Q: The target is ribonuclease VapC from Pseudomonadota: MVVVDTCGWIEWLIDGALAENFKPWLADTEQLLVPTSIQFELYKWVKRERGEVAALETVAWTEQGKVIALDSNIALLAADLALHYRLSFADAIIYASARQHGAELITADDHFEGLDCVTFFRYTGK

The starting minibinder is: MKLVKKVKLSKAEKAFVAYLEKELGEKEADDFLDGFFEKYVGEDFYSGKFDVKTYIQALFEFLASQKEMSLEHKAKVAAGILNLQKELKKERQ

Folding the sequences together gives this model.
């Protein structure tokens, strides 16, 4: 089971520098967990940048995975993780959702670099 | 609408209709499907020569145009459309 962070979804959608790194995880929808906070970020970004049709298509793809609501267990774990790792609200919810479900978090956000159960892809100009 | 009920639907299309009825209820599902057929299917939609990509794009465009449908229901329909695309591709080959 994996959670792909919002940045990974966006890389795939724009065919960005890391698109090929995220694509295998997004293609394996049976192993894909989707926190509703990621649905929020994706719908908002895609609707603003590409319009409602594209935003609905993106939501359709997120629904191919298992959508995970923010419940009390995730919320309390997220609060502990935010305090311990100094994560933002959004990052803490995403990480807690992955941890609660025993999932790997796949991301290019360096706030997660070095944390347990995180696969991190770095943007580099080298 | 009479057009929807008179048209021979494939196995994938019948499953899509049943899914919408389950997720939205019969009235909202019928309103969506009848509206889609009225707007798009009056052309050579069932000639058997339409492109799956064109069909799916039309469904998403029609969905986006629905002013009265809640965003929650739009998300459910969007998921159904993507699954319809997957099943239609199987039926063709």
């Amino acid at each position: 089971m994996v959670v792909v962070d919002t940045c990974g979804w966006i890389e795939w959608l724009i065919d960005g520098a890391l698109a090929e790194n995220f694509k295998p995880w997004l293609a394996d929808t049976e192993q894909l967990l989707v926190p509703t906070s990621i649905q929020f970020e994706l719908y908002k970004w895609v609707k603003r940048e590409r319009g409602e049709v594209a935003a609905l298509e993106t939501v359709a793809w997120t629904e191919q995975g298992k959508v995970i609501a923010l419940d009390s267990n995730i919320a309390l774990l997220a609060a502990d993780l935010a305090l311990h790792y100094r994560l933002s609200f959004a990052d803490a919810i995403i990480y807690a959702s992955a941890r609660q479900h025993g999932a790997e978090l796949i991301t290019a956000d360096d706030h997660f670099e070095g944390l347990d159960c995180v696969t991190f892809f770095r943007y580099t100009g080298k | 609408m009479k057009l929807v009920k008179k048209v021979k639907l494939s196995k994938a299309e019948k499953a899509f209709v049943a899914y919408l009825e389950k997720e939205l209820g019969e009235k909202e599902a019928d309103d969506f499907l009848d509206g889609f057929f009225e707007k798009y299917v009056g052309e050579d939609f069932y000639s058997g020569k339409f492109d799956v990509k064109t069909y799916i794009q039309a469904l998403f465009e029609f969905l986006a145009s629905q002013k009265e449908m809640s965003l929650e229901h739009k998300a459910k329909v969007a998921a159904g459309i993507l699954n319809l695309q997957k099943e239609l591709k199987k039926e063709r080959q």

A: All structures here, and the binding outcomes judged from them, are computed rather than measured.

Q: Binder Phe60, in helix 4, rests against target Leu56, Glu57 and Ala60. Does a variant with glutamate in its place bind less well than the starting template?

A: Yes, far less well, by prediction. No reliable bound arrangement emerges, probably because a charged carboxylate is a poor cover for this largely nonpolar patch.

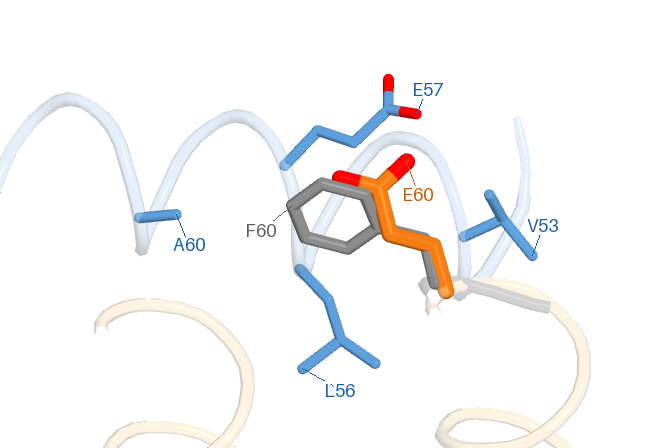
Glutamate (orange) in place of binder Phe60 (gray), with target Val53, Leu56, Glu57 and Ala60 in blue. Here and below, any dashes link polar atoms that lie close in one sampled model; the description keeps to bonds found in a majority of the models.

Q: Take lysine in place of Val41, arginine in place of Ala75 and phenylalanine in place of Leu82. Loop residue Val41 has no stable target contact; in helix 5, Ala75 grazes target Val59 and Glu63, and Leu82 meets target Ala60, Trp61 and Gln64. Would these mutations disrupt binding?

A: No, they enhance predicted binding, and this variant becomes the template. Arg75 forms a salt bridge with target Glu63, Phe82 keeps leucine's partners, and Lys41 stays unengaged. Charge pairing and a broader nonpolar face may both help, but their effects cannot be separated.

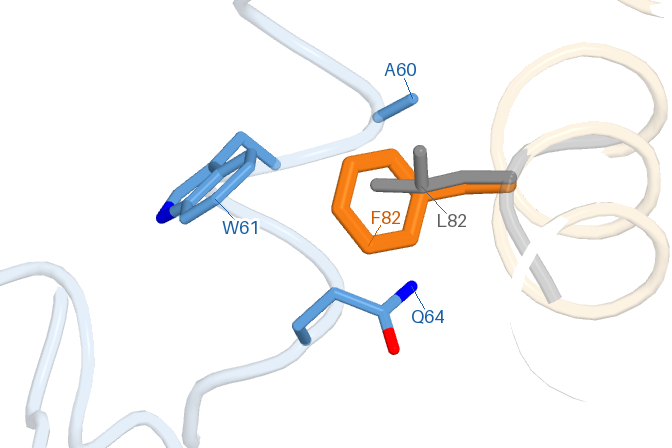
Phenylalanine in place of binder Leu82, with target Ala60, Trp61 and Gln64.

Q: Binder Ala15, in helix 2, lies off the interface. Is binding preserved, improved or reduced with glutamate in its place?

A: Preserved, in the prediction. Glutamate finds no target partner either, and the template is unchanged.

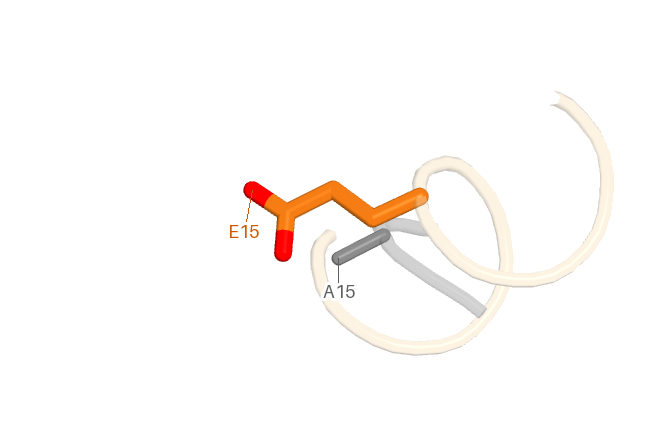
Glutamate in place of binder Ala15, with no target residue close enough to draw.

Q: Binder Arg75 pairs with target Glu63, and Phe82 covers target Ala60, Trp61 and Gln64. With histidine in place of Arg75 and tyrosine in place of Phe82, which binds more strongly, variant or template?

A: The template, by a wide predicted margin. The variant cannot be placed with confidence. Histidine, shorter and mostly neutral, may forfeit the salt bridge, and tyrosine's hydroxyl may be awkward to bury.

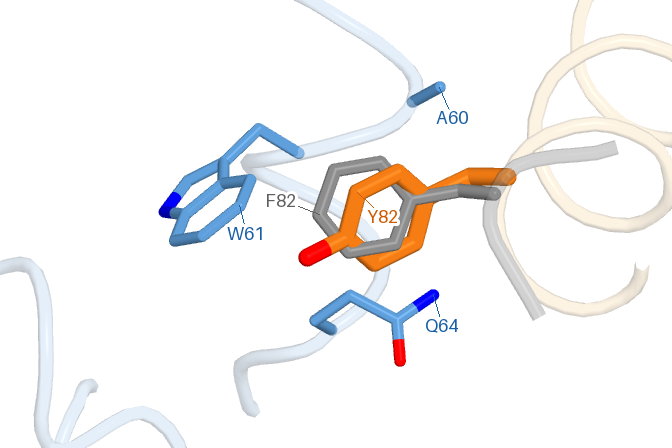
Tyrosine in place of binder Phe82, with target Ala60, Trp61 and Gln64.

Q: Neither binder Lys53, in helix 4, nor Glu68, in a loop, steadily touches the target. Would glutamate in place of Lys53 and aspartate in place of Glu68 hurt the binder's grip?

A: No, binding is expected to hold steady. Both replacements remain outside the interface, and neither is carried forward.

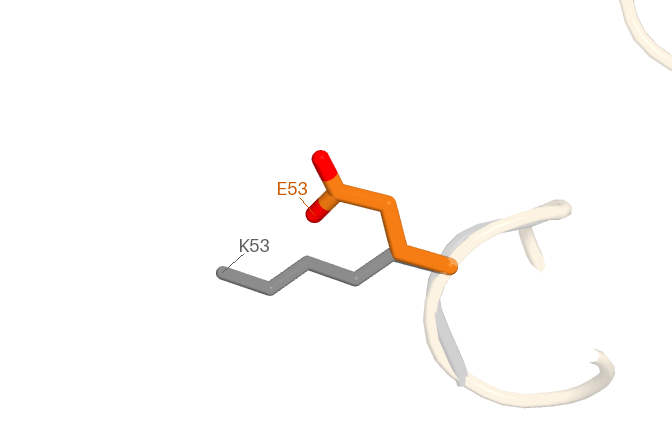
Glutamate in place of binder Lys53, with no target residue near enough to show.

Q: Binder Ala78, in helix 5, sits against target Leu56. Does a variant with leucine in its place bind less well than the template?

A: Yes, predicted binding is much worse, with no convincing docked arrangement. The likely reason is that a methyl group fits where the helices meet, while leucine crowds them.

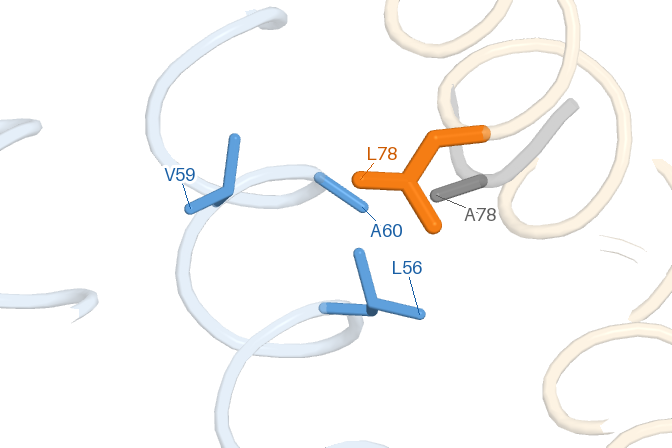
Leucine in place of binder Ala78, with target Leu56, Val59 and Ala60.

Q: Consider tyrosine in place of Phe60 and glutamate in place of both Arg75 and Phe82. Together the old residues touch target Leu56, Glu57, Ala60, Trp61, Glu63 and Gln64. Would this disrupt binding?

A: Yes, severe disruption is predicted, and the binder's placement becomes uncertain. Glu75 could repel target Glu63, while the other mutations bring polar groups to nonpolar contacts. No single one can be blamed.

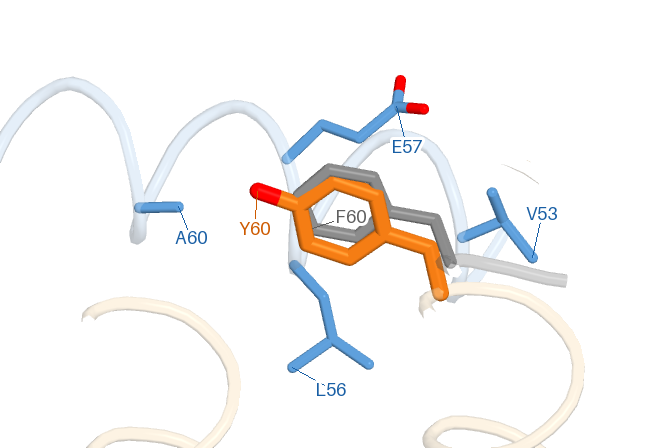
Tyrosine in place of binder Phe60, with target Val53, Leu56, Glu57 and Ala60.

Q: Binder Val7, in a loop, and Gln85, in helix 5, lack lasting target contacts. Is binding preserved, improved or reduced with alanine in place of Val7 and methionine in place of Gln85?

A: Improved, as modelled, so both join the template. Neither new residue engages the target, and the contacts do not explain the gain.

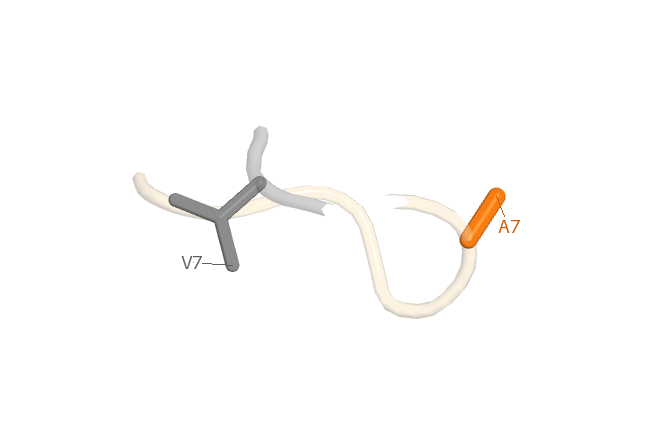
Alanine in place of binder Val7, with the old binder laid onto the new pose and no target residue close enough to draw.

Q: In helix 5, binder Arg75 and Ala79 contact target Glu63, and Lys86 hydrogen-bonds to target Gln64. How does a variant with glutamine in place of Arg75, leucine in place of Ala79 and arginine in place of Lys86 rank against the template?

A: The template is predicted to bind far more strongly. Gln75 meets target Val59 and hydrogen-bonds to Glu63, Leu79 only brushes the target, and Arg86 retains the bond to target Gln64. Binder Phe60 loses target Ala60, and binder Asn83 loses its hydrogen bond to Gln64. The missing salt bridge and added bulk may unseat the helices.

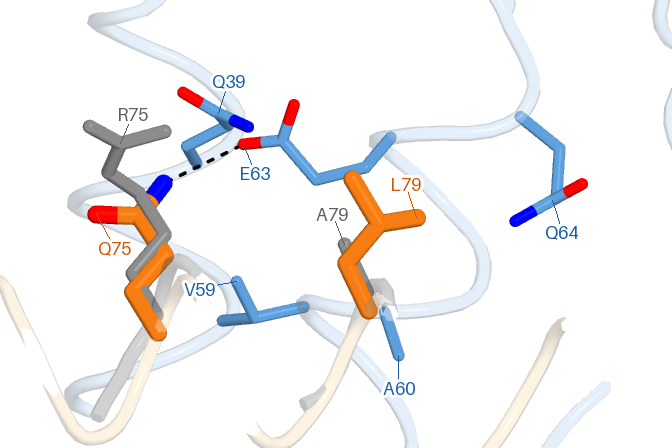
Glutamine in place of binder Arg75 and leucine in place of Ala79, with target Gln39, Val59, Ala60, Glu63 and Gln64.

Q: Binder Phe60 covers target Leu56, Glu57 and Ala60, while its neighbor Glu61 skims target Val53. Would methionine in place of Phe60 and aspartate in place of Glu61 hurt the grip?

A: Yes, they greatly weaken modelled binding. Asp61 still skims Val53, but Met60 misses target Ala60, and binder Asn83 lets go of target Gln64. A flexible chain may fill this patch less completely than a flat ring.

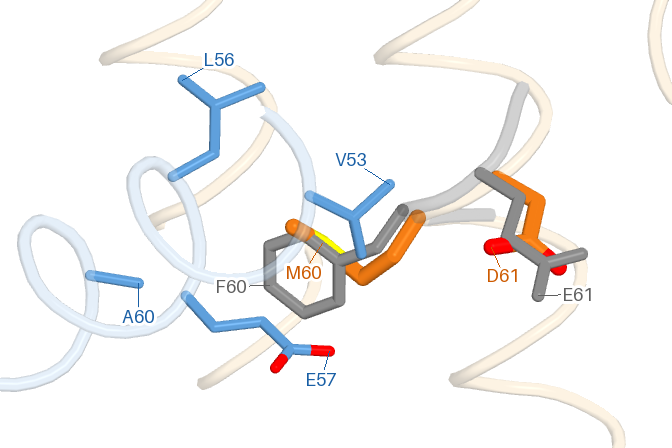
Methionine in place of binder Phe60 and aspartate in place of Glu61, with target Val53, Leu56, Glu57 and Ala60.

Q: Binder Glu72, in helix 5, has no regular target partner. Does a variant with asparagine in its place bind less well?

A: No, it is predicted to bind better and becomes the template. Asn72 has no partner either, but binder Leu71 regains a contact with target Tyr43 seen in the starting design. Removing a negative charge might help this stretch settle near the target's acidic residues.

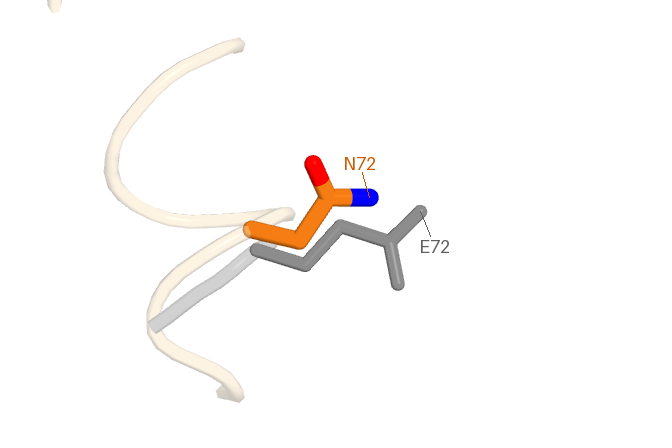
Asparagine in place of binder Glu72, with no target residue within drawing range.

Q: Binder Phe60 and Phe82 share target Ala60, the first also touching Leu56 and Glu57, the second Trp61 and Gln64. Would tryptophan in place of Phe60 and alanine in place of Phe82 disrupt binding?

A: Yes, computed binding falls sharply. Trp60 keeps only target Leu56 and Glu57, and Ala82 only target Ala60. Binder Ala64 also parts from target Glu52, and binder Lys86 from target Gln64. Enlarging one anchor while shrinking the other plausibly spoils the fit.

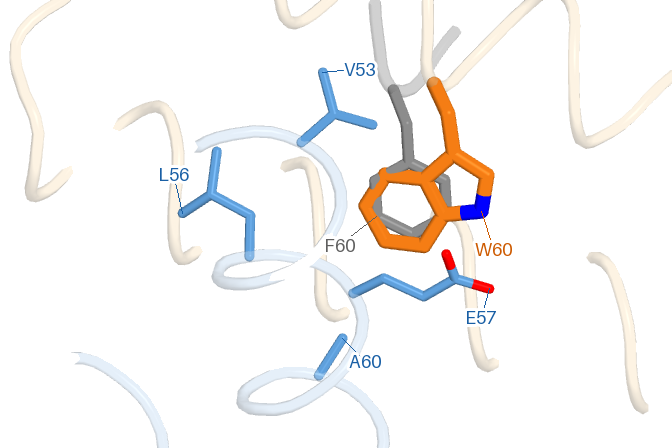
Tryptophan in place of binder Phe60, with target Val53, Leu56, Glu57 and Ala60.

Q: Is binding preserved, improved or reduced with threonine in place of Phe60, the ring over target Leu56, and tyrosine in place of Arg75, the partner of target Glu63?

A: Greatly reduced, the prediction says, with no dependable complex. Threonine probably covers too little surface, and tyrosine offers no positive charge.

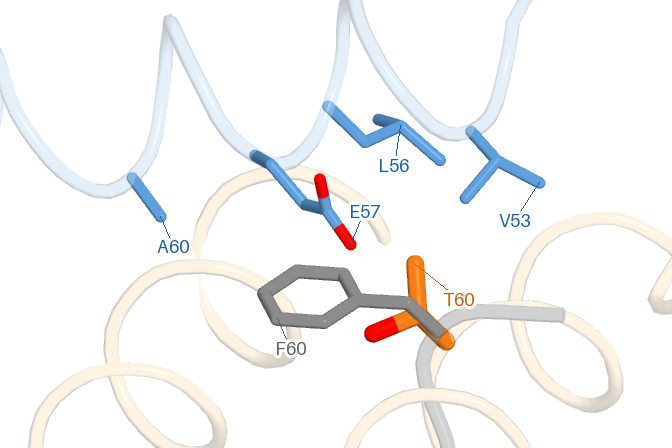
Threonine in place of binder Phe60, with target Val53, Leu56, Glu57 and Ala60.

Q: Binder Ala79 lies against target Glu63, and Asn83, also in helix 5, hydrogen-bonds to target Gln64. Which binds more strongly, the template or a variant with glutamine in place of Ala79 and isoleucine in place of Asn83?

A: The template is computed to be far stronger. Gln79 still touches Glu63, but Ile83 makes no stable contact, and binder Lys86 also loses Gln64. Leaving that target amide without these partners may account for the drop.

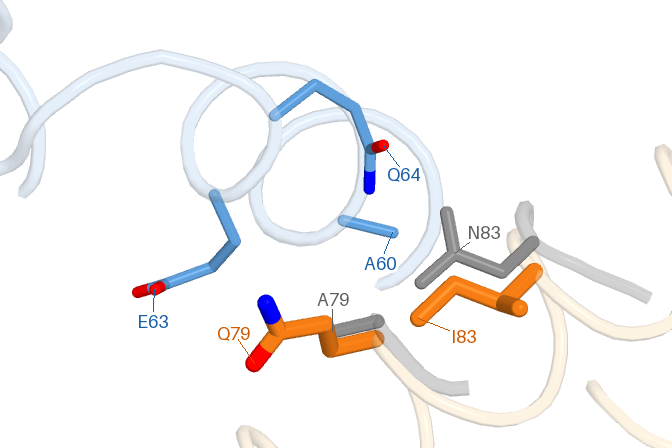
Glutamine in place of binder Ala79 and isoleucine in place of Asn83, with target Ala60, Glu63 and Gln64.

Q: Binder Phe60 and Ala78 both touch target Leu56, and Arg75 pairs with target Glu63. Would leucine in place of both Phe60 and Arg75, with lysine in place of Ala78, hurt the grip?

A: Yes, it is expected to weaken drastically, and no trustworthy binding mode appears. A lost ring, a lost salt bridge and a long charged chain in a tight space could each contribute.

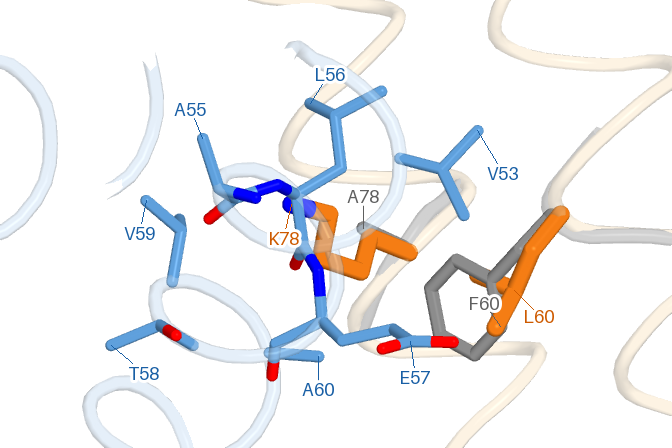
Leucine in place of binder Phe60 and lysine in place of Ala78, laid onto the earlier design's pose, with target residues including Leu56, Glu57 and Ala60.

Q: Now take asparagine in place of Phe60, tyrosine in place of Leu71 and methionine in place of Ala78. Leu71, in helix 5, leans on target Tyr43, and the other two on target Leu56. Does this variant bind less well?

A: Yes, far less well in the model, which finds no clear placement. Polarity at binder position 60 and bulk at 78 are plausible causes; the effect of Tyr71 alone is unknown.

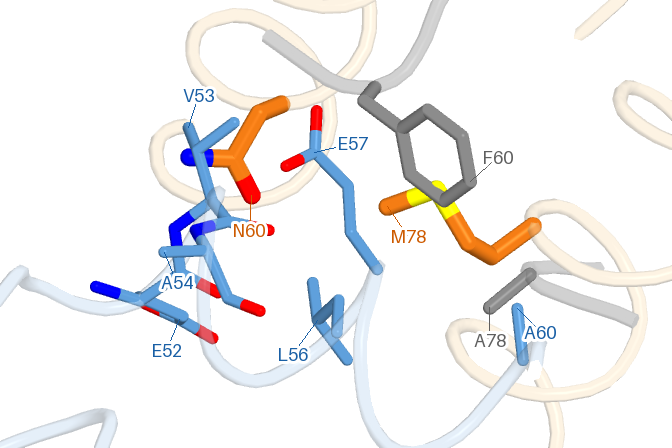
Asparagine in place of binder Phe60 and methionine in place of Ala78, laid onto the earlier design's pose, with target residues including Val53, Leu56, Glu57 and Ala60.

Q: Which design is best overall?

A: The current template, carrying Ala7, Lys41, Asn72, Arg75, Phe82 and Met85, has a confidently modelled interface and far better predicted binding than the start: MKLVKKAKLSKAEKAFVAYLEKELGEKEADDFLDGFFEKYKGEDFYSGKFDVKTYIQALFEFLASQKEMSLNHKRKVAAGIFNLMKELKKERQ

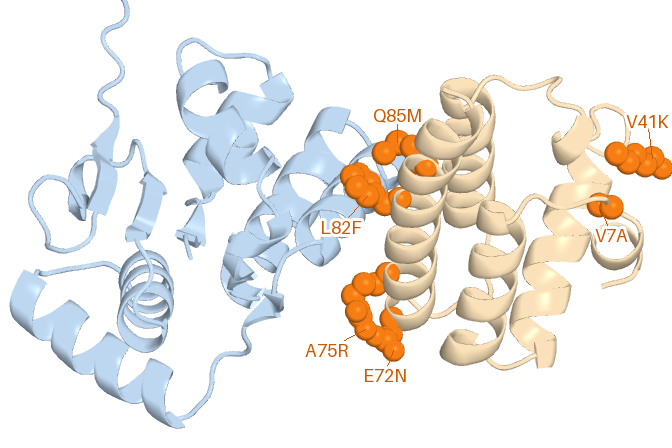
The final complex, with the target pale blue, the binder pale orange and side chains that differ from the start as orange spheres.

Q: What does this target want from a binder?

A: The predictions favor close nonpolar packing along the target helix bearing Leu56, Ala60 and Trp61. Binder Phe60 and Phe82 supply flat rings, supported by Leu63 and small alanines at 64, 78 and 79, while Leu71 reaches target Tyr43. Around this core they favor positive binder residues, Lys74 for target Glu52 and Arg75 for target Glu63, and hydrogen-bonding Asn83 and Lys86 for target Gln64.

They disfavor negative charge at binder position 60 and bulk at 78, each shown by a single mutation. Every other variant replacing Phe60, Arg75, Ala79, Phe82 or Asn83 also fares much worse in prediction, although those mutations come in combination, so their separate costs remain uncertain.